Interface mutations in a minibinder against a Bacillus RNA 2',3'-cyclic phosphodiesterase

The binder covers a surface of the Bacillus RNA 2',3'-cyclic phosphodiesterase formed by several strands and their neighbouring loops, with a mixture of aromatic, aliphatic and charged side chains. The binder is a helical protein of 84 residues. All structures are computed, and each outcome comes from comparing predicted interfaces, not from measurement.

Target sequence: MKTHYFFALRLPDETKEYLYSWRRQFSLPFKRWVHPNDYHITFAFLGDADPKPLQKAVDTVKRIVEKTPPFSVQIDSIGTFGRKESPRIFWAGTKQNNRLFDIQKQVFQAAKEAGFQLDSKPFRPHITLAKKWNGDISFTDTDASGFLYAKPPSHVFQADSVVLYQTHLDRSPMYEEIVRFYFENKEGKESKGNGSVN

Starting binder sequence: FGGSKDPDDLAFAIVKVTYKEQKKKYPGLDNEELFDEVLDAFFDAVDELEEEGVFSEETGNKLWGSDSHDDLWFFFPKAVREAQ

Structure prediction before any mutation:
Amino acid sequence: MKTHYFFALRLPDETKEYLYSWRRQFSLPFKRWVHPNDYHITFAFLGDADPKPLQKAVDTVKRIVEKTPPFSVQIDSIGTFGRKESPRIFWAGTKQNNRLFDIQKQVFQAAKEAGFQLDSKPFRPHITLAKKWNGDISFTDTDASGFLYAKPPSHVFQADSVVLYQTHLDRSPMYEEIVRFYFENKEGKESKGNGSVN
Amino acid sequence: FGGSKDPDDLAFAIVKVTYKEQKKKYPGLDNEELFDEVLDAFFDAVDELEEEGVFSEETGNKLWGSDSHDDLWFFFPKAVREAQ
């Protein structure tokens, strides 16, 4: 099995726990629930990766991310991919966020310039929670689906890092952090003559 | 050996077949519109091929595990070019 790599926005541990606690309120018959440590927002999927293009992408992404100030992301919705009556993917969505779209575009372009043959697609930021509806009745006909849309997850987190993940399909959680890139953070490190002794 | 395949090669082969089938079924859709139909057909095909014994349950689980929306978008443009 070839290993797959992707760049993603890392979610803080408290955000992962929030989403897990939120989704556990429901006994929805999805065949596969994503492990909370695997929650993320994908920026660029690389597939299998030769070491030289991968290292080049890592170096470029590091420079991009280190110069980007951290920003807030709001989780505020749910959605599905696939047939509405029997979704393939159940996900949590984010409020429109230009900072999120801008960094994704830069990371995706960095991967292309490093030599990965990636085709453009619309960026649809989402956090996959579950895969494959296995219910006896249509997803849209369940009482739980109406509740999900009426009271979606609502959580704000500080985006502070991007990760290069490696996929391990034979374990759970599946994703290994290979490299973590921290956004620029100048506010918490500024030394002041007022009250602080260093 | 000829019945055991790399999940990536299987995923690519299945995407190619399902693209051709869905394009015939929906000739008026562009490739972005077709992607959702191909994705649904892909997972149906994985379940059917596993049930028929073409590959093991372990392989089917890997195809489902690696076959998120973003993973299959990686294979789809290549499959479209090869199906031309």
């Amino acid at each position: 099995m070839k290993t797959h790599y992707f760049f993603a926005l890392r979610l803080p541990d408290e955000t992962k726990e929030y989403l897990y606690s939120w989704r556990r309120q429901f006994s929805l018959p999805f065949k596969r629930w994503v492990h909370p440590n695997d929650y993320h927002i994908t920026f660029a999927f690389l597939g299998d990766a030769d070491p030289k293009p991968l290292q080049k992408a890592v170096d470029t992404v590091k420079r991009i991310v280190e110069k980007t100030p951290p920003f807030s992301v709001q989780i505020d919705s749910i959605g599905t991919f696939g047939r509405k009556e029997s979704p393939r993917i159940f996900w949590a969505g984010t409020k429109q966020n230009n900072r999120l779209f801008d960094i994704q575009k830069q990371v995706f372009q960095a991967a292309k310039e490093a030599g990965f043959q990636l085709d453009s697609k619309p960026f649809r930021p989402h956090i996959t929670l579950a895969k494959k509806w296995n219910g006896d009745i249509s997803f849209t006909d369940t009482d739980a689906s109406g509740f999900l849309y009426a009271k979606p997850p609502s959580h704000v987190f500080q985006a502070d890092s991007v990760v290069l993940y490696q996929t391990h399909l034979d374990r759970s959680p599946m994703y290994e952090e290979i490299v973590r890139f921290y956004f620029e953070n100048k506010e918490g490190k500024e030394s002041k003559g007022n009250g602080s002794v260093n | 050996f000829g019945g055991s395949k790399d999940p990536d090669d299987l995923a690519f082969a299945i995407v190619k077949v399902t693209y051709k089938e869905q394009k015939k079924k929906y000739p008026g859709l562009d490739n972005e519109e077709l992607f959702d139909e191909v994705l649904d057909a892909f997972f149906d095909a994985v379940d059917e091929l596993e049930e028929e014994g073409v590959f093991s349950e372990e392989t089917g689980n890997k195809l489902w595990g690696s076959d998120s929306h973003d993973d299959l978008w990686f294979f789809f443009p290549k499959a479209v070019r090869e199906a031309q």

Each mutant is made from the best design so far and compared with it. Residues belong to the binder unless assigned to the target.

Under D8→K, in helix 1, predicted binding is worse than for the starting design. The mutation reverses a charge, but neither protein can be placed reliably on the target, so no contact explains the decline.

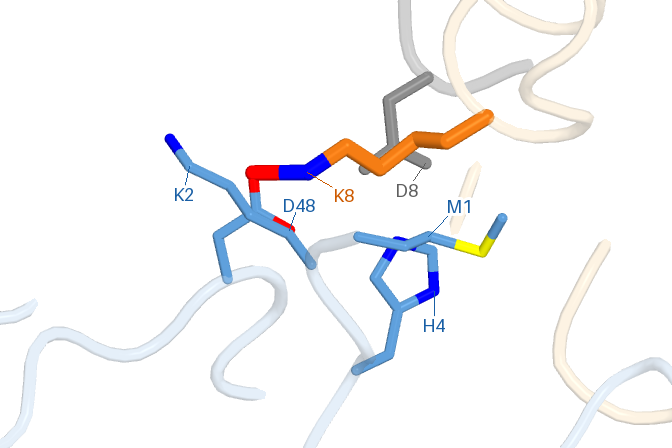
D8→K near target M1, K2, H4 and D48, with the old side chain in gray, the new one in orange and target residues in blue. Dashes in these pictures mark polar contacts in a single prediction; the text follows the consensus of the predictions, so the two can differ.

In the mutant combining G60→E and W64→Y, both in helix 3, the modelled interaction is weakened. The binding geometry remains uncertain, and the effects of the added acid and the smaller aromatic ring cannot be separated. The starting design is kept.

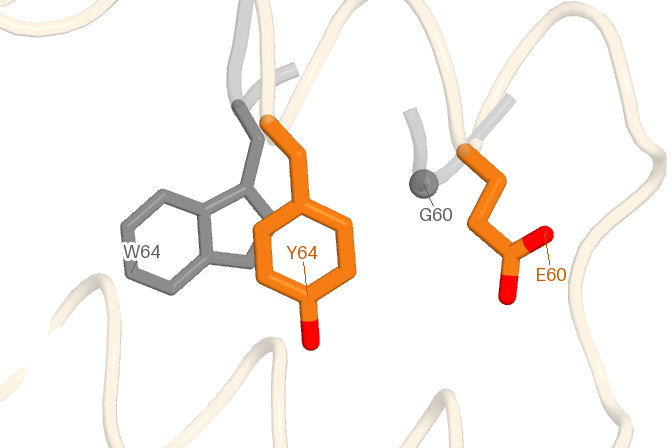
G60→E and W64→Y, with the old binder laid onto the new pose and no target residue near enough to draw.

Under G65→M, also in helix 3, interaction with the target is predicted to be strongly favoured. The binder now takes a defined position, with M65 lying against target R32 and M174 and its backbone hydrogen bonding to target K131. Methionine probably supplies a nonpolar anchor that glycine cannot, and it may also steady the helix. This mutant becomes the best design so far.

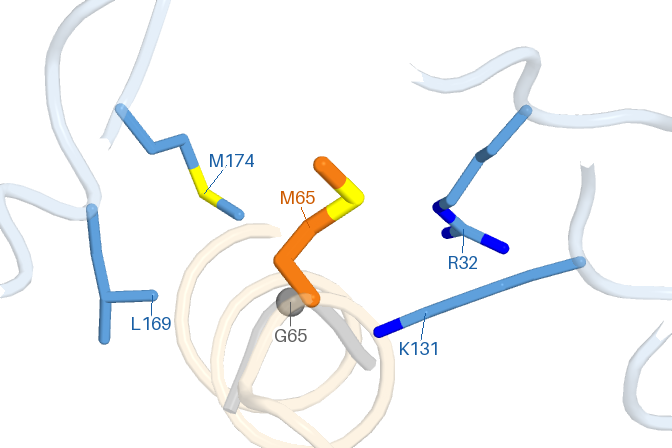
G65→M with target R32, K131, L169 and M174.

As for D71→L, in helix 4, the binder is expected to bind far better. D71 sits against target F45, whereas L71 reaches both F45 and target H4. An aromatic face is a poor partner for a carboxylate, so removing the charge is a likely source of the gain. D67 also picks up contacts with target F6 and F45, although D6 loses its salt bridge to target K2. L71 is carried forward with M65.

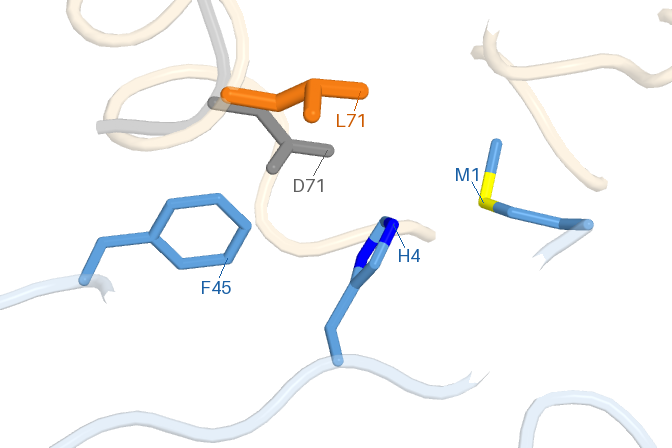
D71→L with target M1, H4 and F45.

With D8→V, computed affinity falls far below that of the best design so far. D8 touches target K2 and H4 and hydrogen bonds to the histidine, while valine keeps only the lysine contact. A salt bridge from D36 to target R124 also disappears. Losing the hold on target H4 plausibly contributes to the decline, and D8 is retained.

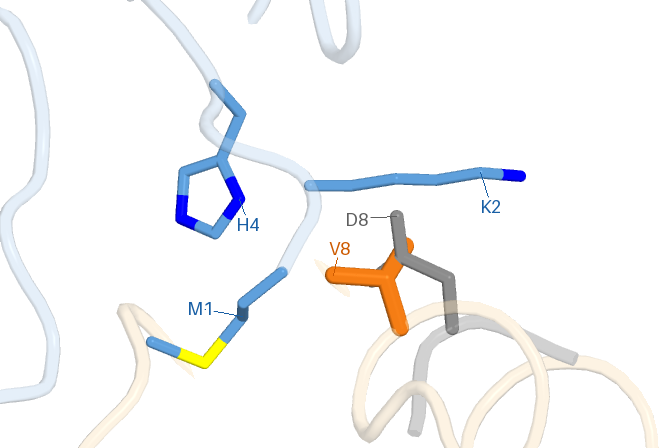
D8→V with target M1, K2 and H4.

Under R81→N, in helix 4, modelled binding is worse. R81 forms a salt bridge with target D119, which the shorter, neutral asparagine only grazes. Both reach and positive charge appear useful beside this loop, so the arginine stays.

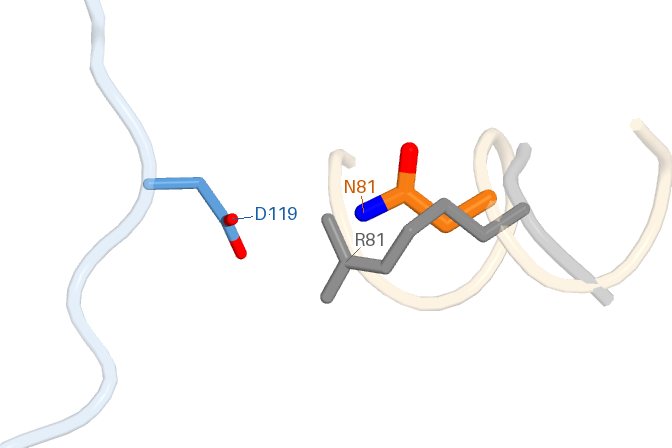
R81→N with target D119.

In the D67→S mutant, altered in the loop between helices 3 and 4, the predicted interaction is strengthened. D67 lies against target F6, F45 and Y175 and hydrogen bonds to target T167 and Y175. S67 gives these up for a backbone hydrogen bond to target K131, while P7 gains contact with target L169 and F74 with target L46. The cost of burying a charge among aromatic rings may outweigh the aspartate's hydrogen bonds. S67 joins M65 and L71 in the best design so far.

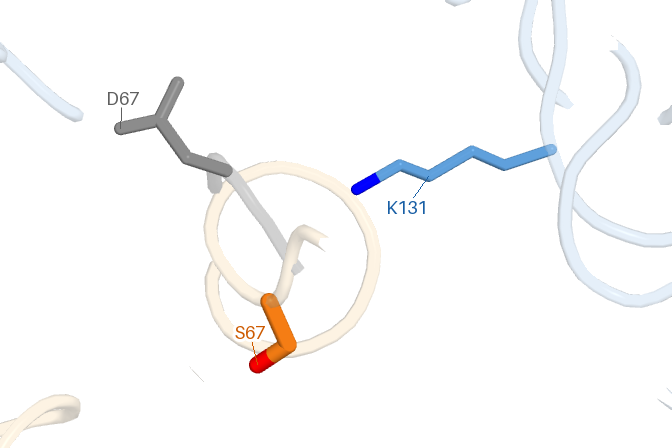
D67→S with target K131, the old binder laid onto the new pose.

As for D47→P in helix 2 together with D70→T in helix 4, the binder is predicted to bind far worse. Beforehand, D47 forms a salt bridge with target K132, and D70 forms one with target K121 while touching target T42. The mutant has no dependable placement on the target. It removes both acids, and proline may distort helix 2, but neither mutation can be blamed alone. Both are discarded.

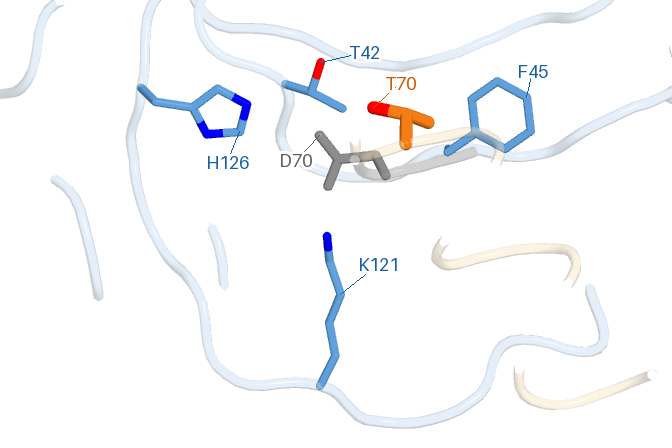
D70→T with target T42, F45, K121 and H126, the mutant laid onto the earlier design's pose.

With F43→T, in helix 2, predicted affinity is greatly diminished. F43 rests against target R88. Threonine still touches that arginine and even adds a hydrogen bond, but W64 loses its packing and backbone hydrogen bond with target K131. The broad ring probably covers the arginine and supports the neighbouring contacts in a way that a small polar group cannot. F43 is kept.

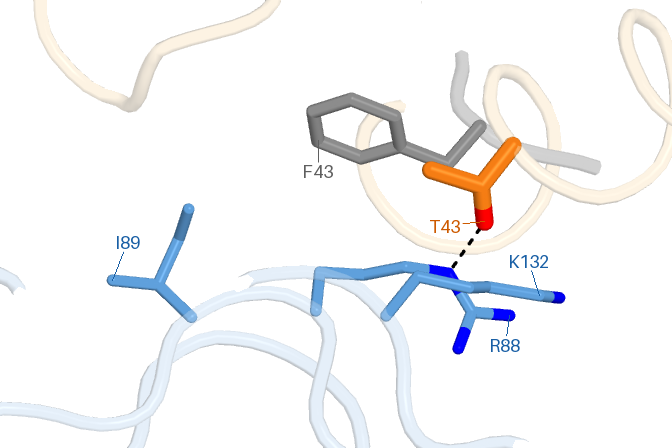
F43→T with target R88, I89 and K132.

Under L39→S, one turn earlier in the same helix, computed binding is much worse. Leucine fits against target F81 and R88, whereas serine leaves the ring and scarcely reaches the arginine. The hydrogen bond from D40 to the backbone of target R83 and the salt bridge from D44 to target R88 are also lost. This suggests that nonpolar bulk here helps seat the adjacent polar pairs, and the mutation is dropped.

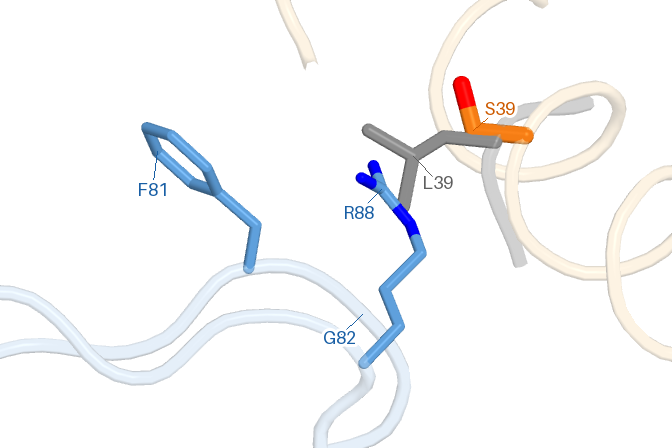
L39→S with target F81, G82 and R88.

In the L71→V mutant, the modelled interaction is essentially preserved. Valine no longer reaches target H4 but stays against target F45. Together with D71→L, this implies that nonpolar contact with the ring matters more than side-chain length at this position. With no clear gain, L71 remains.

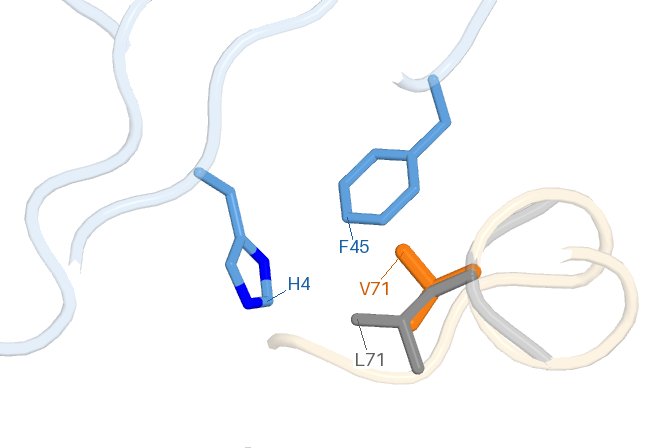
L71→V with target H4 and F45.

Under F74→Y, in helix 4, interaction with the target is expected to be largely unaffected. Either ring lies against target F45, L46, G47 and L118, so the site appears to accommodate the hydroxyl without benefiting from it. Elsewhere, D36 gains a salt bridge to target R124 and S67 loses its hydrogen bond to target K131. F74 is retained.

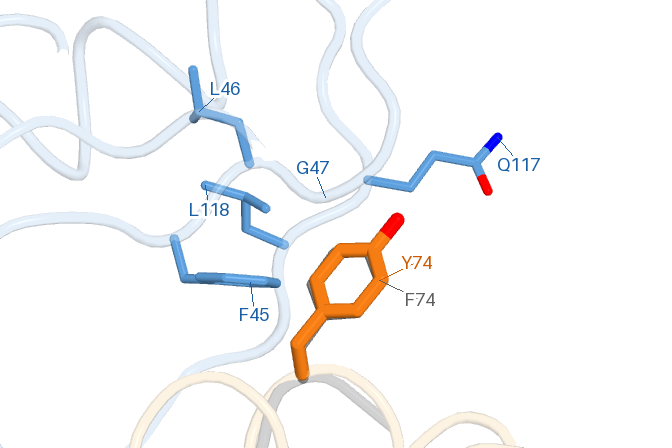
F74→Y with target F45, L46, G47, Q117 and L118.

As for D70→L, the binder ends up with far weaker predicted binding. The side chain leaves target T42 and the salt bridge with target K121, and settles instead against target H4 and F45, the residues that L71 contacts in the best design so far. The salt bridge from D9 to target K2 and the backbone hydrogen bond from W64 to target K131 also go. Unlike its neighbour, position 70 seems to serve as a charge partner, and the aspartate stays.

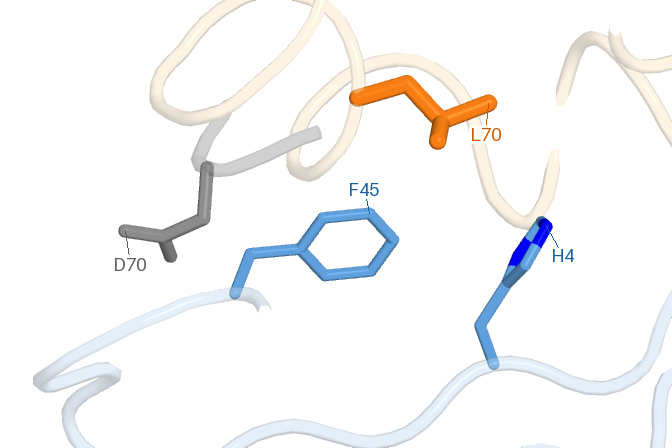
D70→L with target H4 and F45, the old binder laid onto the new pose.

With L39→K, computed affinity drops sharply. Leucine contacts target F81 and R88, but the mutant cannot be positioned with confidence, so its contacts are unknown. Lysine would plausibly bring an unwelcome positive charge close to the arginine. As with serine, the result points to a need for a nonpolar side chain, and L39 is kept.

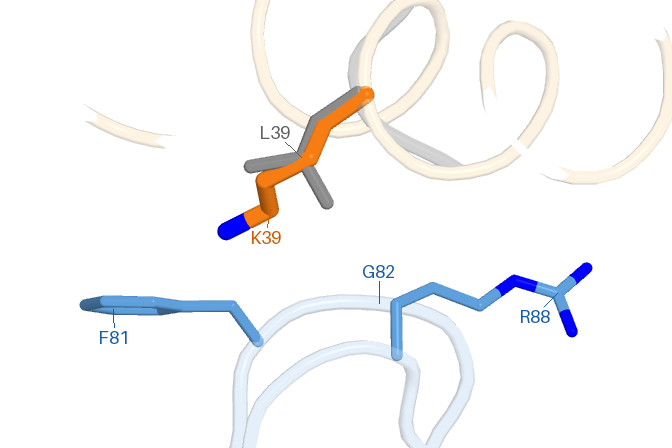
L39→K with target F81, G82 and R88, the mutant laid onto the earlier design's pose.

Under D8→P combined with P77→M, predicted binding is better. D8 hydrogen bonds to target H4 but sits near the like charge of target D48. P8 removes that charge, keeps contact with target H4, which valine lost, and extends to target M1, T3 and L169. Proline is also generally well tolerated in the first turn of a helix. At position 77, both residues touch target D119, but methionine may allow a more regular helix 4, where W73 gains a hydrogen bond to the backbone of target D119. Some polar contacts are lost, including the salt bridge from D9 to target K2. The gain cannot be assigned to either mutation alone, and both are carried forward.

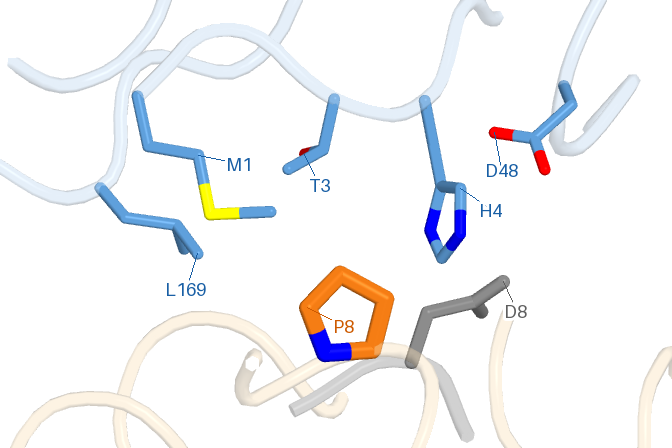
D8→P with target M1, T3, H4, D48 and L169.

The best design overall carries D8→P, G65→M, D67→S, D71→L and P77→M. Its interface is modelled with confidence, and it is predicted to bind far better than the starting design.

Final binder sequence: FGGSKDPPDLAFAIVKVTYKEQKKKYPGLDNEELFDEVLDAFFDAVDELEEEGVFSEETGNKLWMSSSHDLLWFFFMKAVREAQ

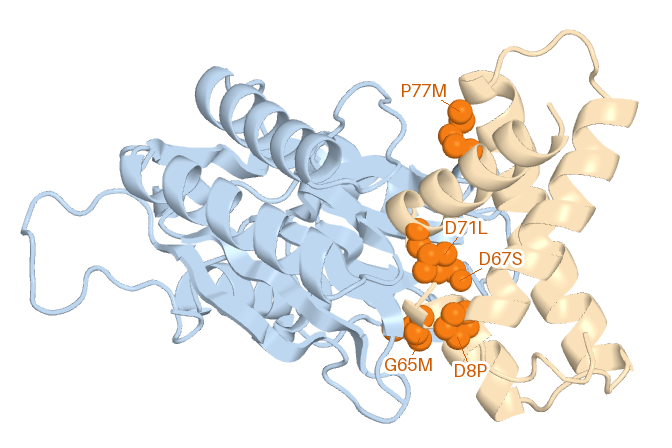
The final complex, with the target in pale blue, the binder in pale orange and side chains that differ from the start as orange spheres.

Against this target, the predictions favour nonpolar anchors spread over several helices. These are methionine at 65 against target R32 and M174, leucine or valine at 71 against target F45, leucine at 39 against target F81 and R88, and phenylalanine at 43 against the same arginine. Position 74 accepts phenylalanine or tyrosine. Around these anchors they favour complementary charges, with D70 facing target K121 and R81 facing target D119. D47 may play the same role with target K132, although it is never changed alone. They also prefer a small, neutral serine at 67 and, as a pair, proline at 8 with methionine at 77.

The predictions disfavour acids at 67 and 71 beside the target's aromatic rings, glycine at 65, small polar residues at 39 or 43, lysine at 39, and lysine or valine at 8. Added hydrophobicity appears to help only where the target surface suits it: replacing aspartate with leucine gives a large predicted gain at 71, against a phenylalanine, and a large predicted loss at 70, where it removes a salt bridge.